How can a binder grip a surface where greasy side chains lie among charged ones? It has to cover the hydrophobic patches without leaving a buried charge unpartnered. That is the problem posed by this site on a bacterial response regulator, built mainly from helices and a loop, and the binder here is a nanobody.

Target sequence: MKKILVVEDDPVNQMILMDFLAANGYQTIAAASGPEGIEQFDKTGPDLCLVDVQLPRKNGFELVREIKSRGTSTPVLLMSAVYTDQDQSTRTVQLGTLADGYLTKPFDLVYLLAQVRQLLGEASG

Starting nanobody: QVQLQESGGGLVQPGGSLRLSCAASGSTSSIAVMGWYRQAPGKQREQVATISPLGRTLYADSVKGRFTISRDNAKNTVYLQMNSLKPEDTAVYYCNAYLLKRILDTTQSWGQGTQVTVSS

Every structure and every change in binding described here is computed, not measured. Residues are numbered sequentially along each chain, without an antibody numbering scheme. Substitutions are always in the binder, and target residues are marked as such. Each candidate is built on and compared with the reference, the best design so far.

Where does a candidate with S52G and L54V land relative to the starting reference?

Result: Far below it in predicted binding. In the reference, these CDR2 residues both hydrogen-bond to target D19, S52 also resting on target M15 and L54 on target A22. The candidate finds no reliable pose, perhaps because glycine removes the hydroxyl and loosens the loop.

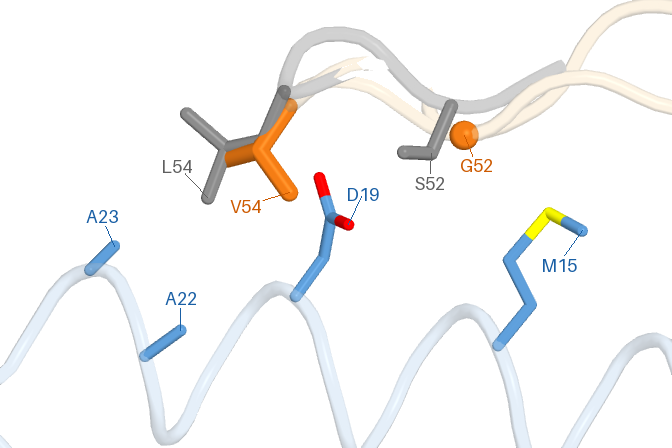
S52G and L54V are overlaid on the earlier pose near target M15, D19, A22 and A23, with old side chains gray, new ones orange and target residues blue. The close-ups each come from a single predicted structure, whose polar contacts are dashed; only those that persist from model to model count as bonds in the text.

What is the binding verdict on S52N with P53R?

Result: Unfavorable, with much weaker binding predicted. P53 only grazes target D19, and arginine might seem a natural partner for that acid. Yet no dependable pose emerges, and either substitution could be responsible.

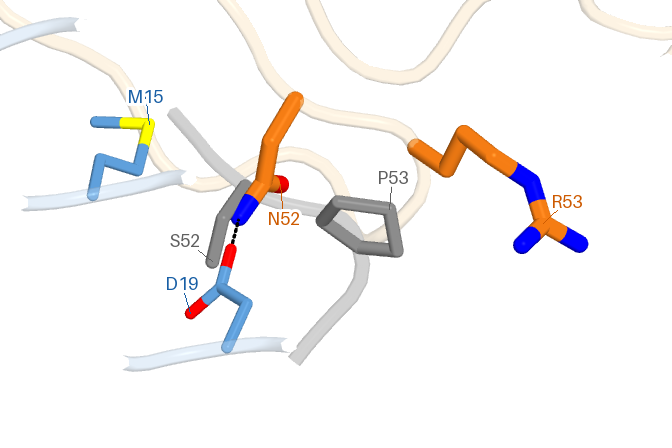
S52N and P53R are shown with target M15 and D19.

Do L58N and I103L weaken or strengthen the grip?

Result: They greatly strengthen the predicted grip, and this candidate becomes the reference. In CDR2, L58 lay against target P11, whereas N58 merely brushes it and target M15. In CDR3, L103 keeps target P106 and F107 and adds D108. Binder V33 gains target V12, while binder L100 loses target L109. These modest shifts do not readily explain so large a gain.

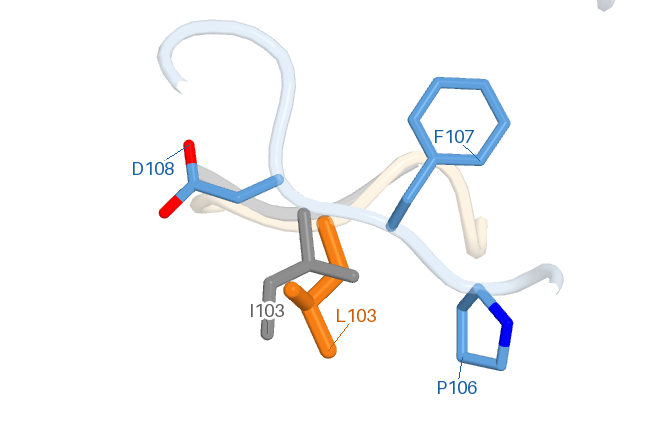
I103L is shown with target P106, F107 and D108.

True or false: T50R with L104F would boost affinity.

Result: True, predicted affinity goes up, and both are carried forward. R50 keeps threonine's contact with target M15 and extends to V12, plausibly using its long aliphatic stem. L104 touched target N13, I16, L17 and F107. F104 gives up I16 and a backbone hydrogen bond to F107, but reaches target E8, M79 and K105. The ring may fill this recess better, though the credit cannot be divided.

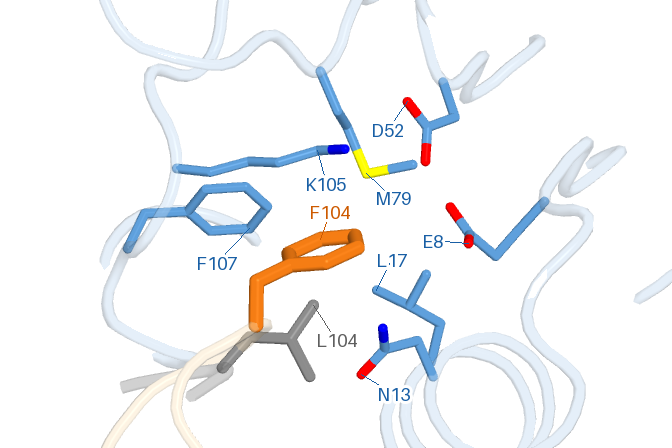
L104F is shown with target E8, N13, L17, D52, M79, K105 and F107.

Is binding worse or better with S52M and R56Q?

Result: Far worse in the prediction, with no convincing pose. In the reference, CDR2's R56 forms a salt bridge with target D19 and hydrogen-bonds to target T28 and the M18 backbone. Glutamine lacks the charge and methionine lacks serine's hydroxyl, so D19 probably loses two partners.

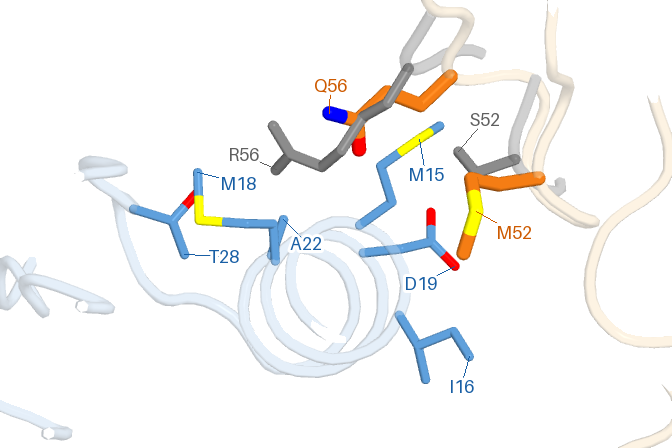
S52M and R56Q are shown with target M15, I16, M18, D19, A22 and T28.

Do R102Y and F104P do anything to binding?

Result: Yes, they weaken predicted binding. Y102 keeps arginine's contacts with target F107 and D108 but loses P106. P104 touches only target K105 and P106, abandoning E8, N13, L17, M79 and F107. Proline seems too short for the space the ring occupied.

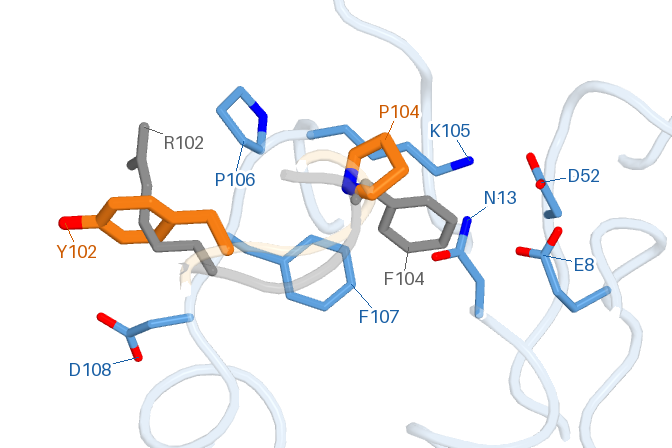
R102Y and F104P are shown with target E8, N13, D52, K105, P106, F107 and D108.

Where do A32P and F104W land relative to the reference?

Result: Below it in predicted binding. In CDR1, P32 touches target I16 just as alanine does. W104 keeps most of phenylalanine's neighbors but trades target L17 for P106, and binder L103 loses target L112. The larger ring may displace the loop, although the proline could also contribute.

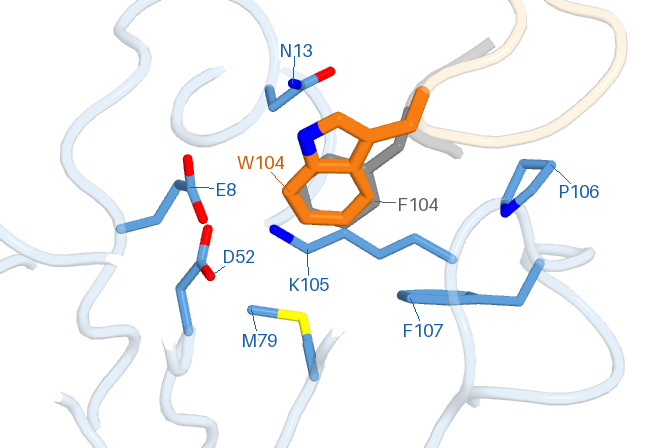
F104W is shown with target E8, N13, D52, M79, K105, P106 and F107.

What is the verdict on M34T with P53V?

Result: Favorable, with stronger binding predicted, making this the new reference. Position 34 in CDR1 has no lasting target contact before or after. V53, however, forms a backbone hydrogen bond with target D19. Proline has no amide hydrogen to donate, so supplying one is a plausible explanation, though an indirect effect of T34 remains possible.

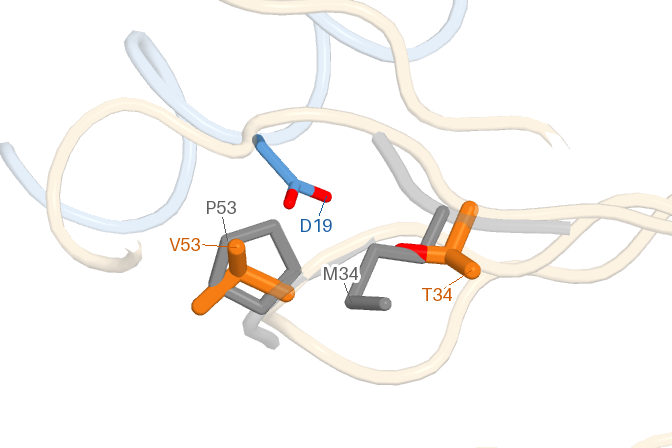
P53V and M34T are shown in a close-up that includes target D19.

Would L100Y and L103K loosen or tighten the hold?

Result: They loosen the modelled hold. Y100 keeps target L109 but loses I16. By now, the reference's L103 nestles among target L17, F107, L109 and L112. K103 preserves the backbone hydrogen bond to F107 and touches P106, but leaves all three leucines. A charged tip probably suits that greasy patch poorly.

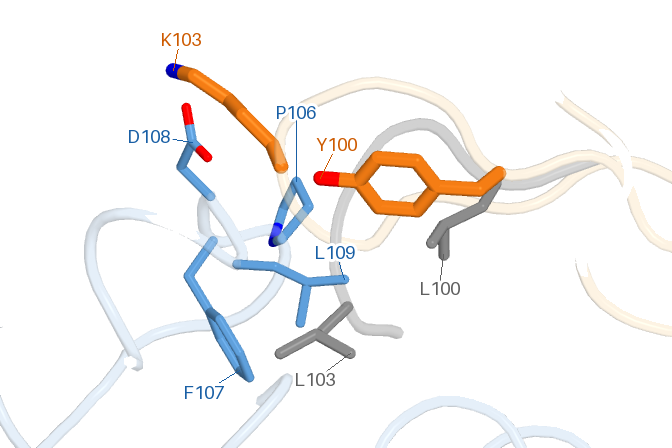
L100Y and L103K are shown with target P106, F107, D108 and L109, the old binder overlaid on the new pose.

True or false: S52D with Y98R would raise affinity.

Result: False; predicted affinity falls sharply, and no trustworthy pose remains. Aspartate would put a negative charge beside target D19. In CDR3, arginine would replace the ring covering target V12 with a positive charge. Either mismatch could be costly.

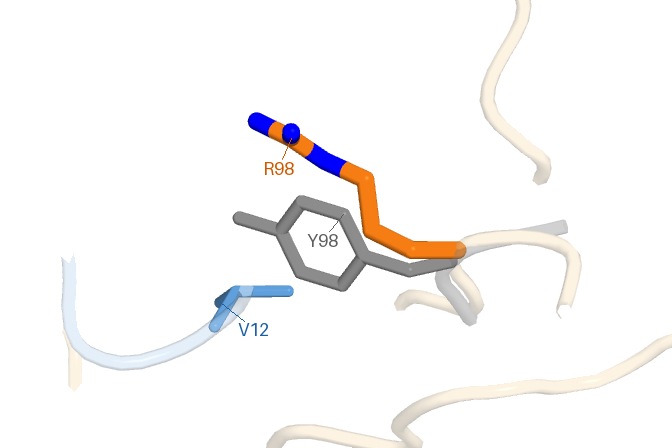
Y98R is overlaid on the earlier pose beside target V12.

Is binding worse or better with Y98M and D105R?

Result: Much worse, as computed. M98 still touches target V12, and R105 still touches target P106. Binder R102 even gains a salt bridge with target D108. However, binder L103 loses target L112 and binder F104 loses target L17. Poorer hydrophobic packing may contribute, but the contacts hardly account for the size of the drop.

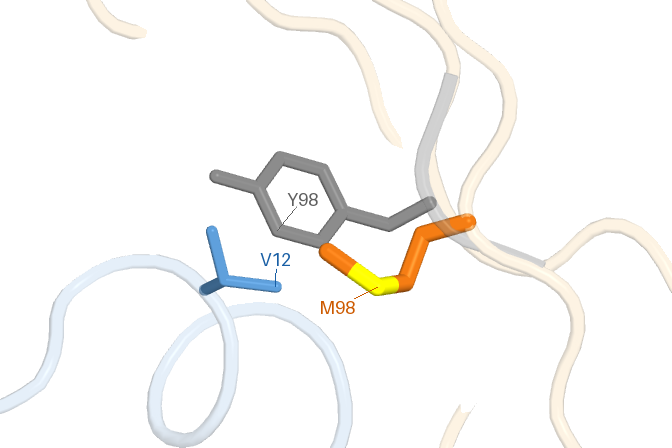
Y98M is shown with target V12.

Do R50G and Y98I affect binding at all?

Result: Yes, they are predicted to weaken it. Where R50 covered target V12 and M15, glycine scarcely reaches M15. I98 retains tyrosine's contact with V12, while binder F104 loses target E8. Removing a long side chain and a ring likely leaves this part of the helix less well covered.

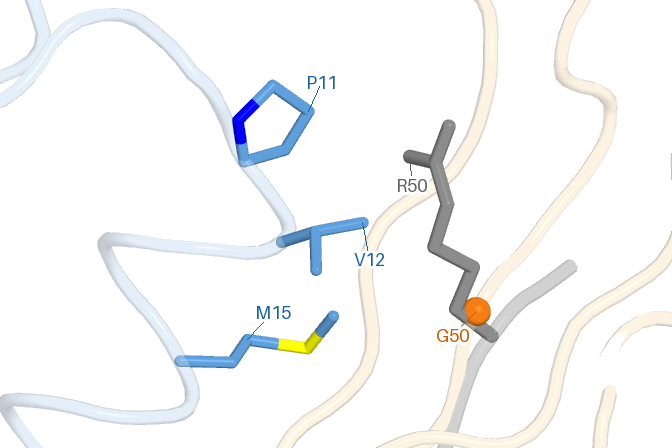
R50G is shown with target P11, V12 and M15.

Where does a candidate with S52Y and R56Y land?

Result: Far below the reference in predicted binding, without a credible pose. Tyrosine has a hydroxyl, but holds it much farther out than serine does, and it cannot replace arginine's charge. The hydrogen bonds and salt bridge around target D19 probably cannot survive both substitutions.

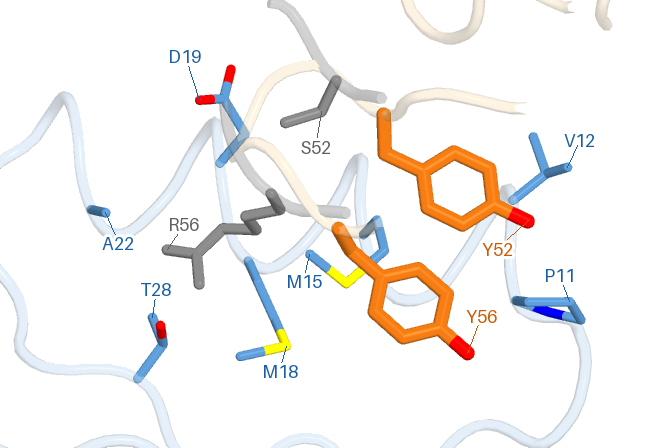
S52Y and R56Y are shown with target P11, V12, M15, M18, D19, A22 and T28.

What is the verdict on S52A with L103Y?

Result: Unfavorable, with weaker binding predicted. A52 fits against target M15 and D19 but loses serine's hydrogen bond, and binder R56 loses its salt bridge to D19. Y103 hydrogen-bonds to target E8 and reaches N13 and K105, but leaves L112. Binder F104 meanwhile loses target E8 and N13, suggesting that the two rings compete for space.

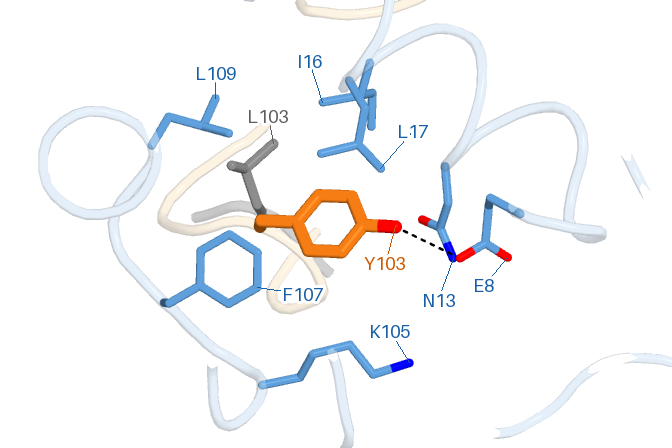
L103Y is shown with target E8, N13, I16, L17, K105, F107 and L109.

Do S52H and L103P weaken or strengthen the grip?

Result: They severely weaken the predicted grip, leaving no reliable pose. Histidine may crowd target M15 and D19. Proline would shorten the side chain facing the target's leucines and could disrupt the backbone hydrogen bond to target F107.

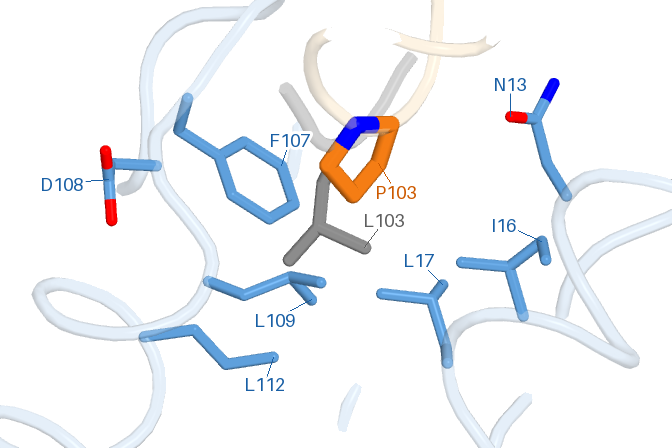
L103P is shown with target N13, I16, L17, F107, D108, L109 and L112.

The best design overall carries M34T, T50R, P53V, L58N, I103L and L104F. It is predicted to bind far better than the starting nanobody, with a confidently modelled interface.

Final sequence: QVQLQESGGGLVQPGGSLRLSCAASGSTSSIAVTGWYRQAPGKQREQVARISVLGRTNYADSVKGRFTISRDNAKNTVYLQMNSLKPEDTAVYYCNAYLLKRLFDTTQSWGQGTQVTVSS

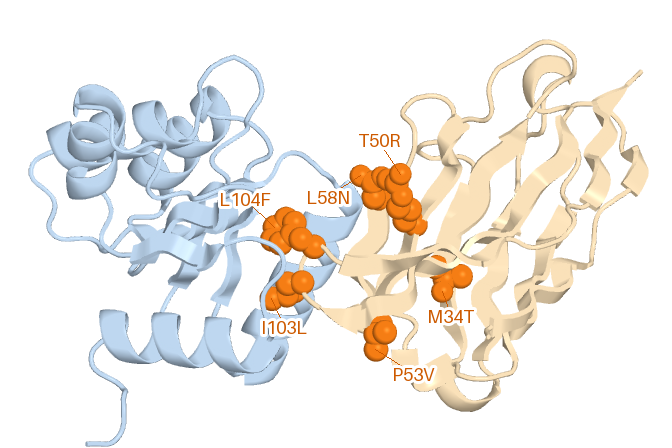
The final complex shows the target in pale blue and the binder in pale orange, with side chains that differ from the start as orange spheres.

What, then, does this target want? Since substitutions come in pairs, each preference is an inference. Around target D19, the predictions favor a compact polar network: serine at binder 52, backbone hydrogen bonds from 53 and 54, and arginine at 56. Every candidate replacing S52 fares worse, and only the one with alanine keeps a convincing pose.

Over target V12, M15 and I16, the predictions favor broad coverage by binder V33, R50, Y98 and L100. In CDR3, they favor leucine at 103 against target L17, F107, L109 and L112, with its backbone bonded to F107, and phenylalanine at 104 reaching toward target M79. They disfavor bulk or negative charge at binder 52, losing arginine at 50 or 56, lysine or tyrosine at 103, tryptophan at 104, and proline at either 103 or 104.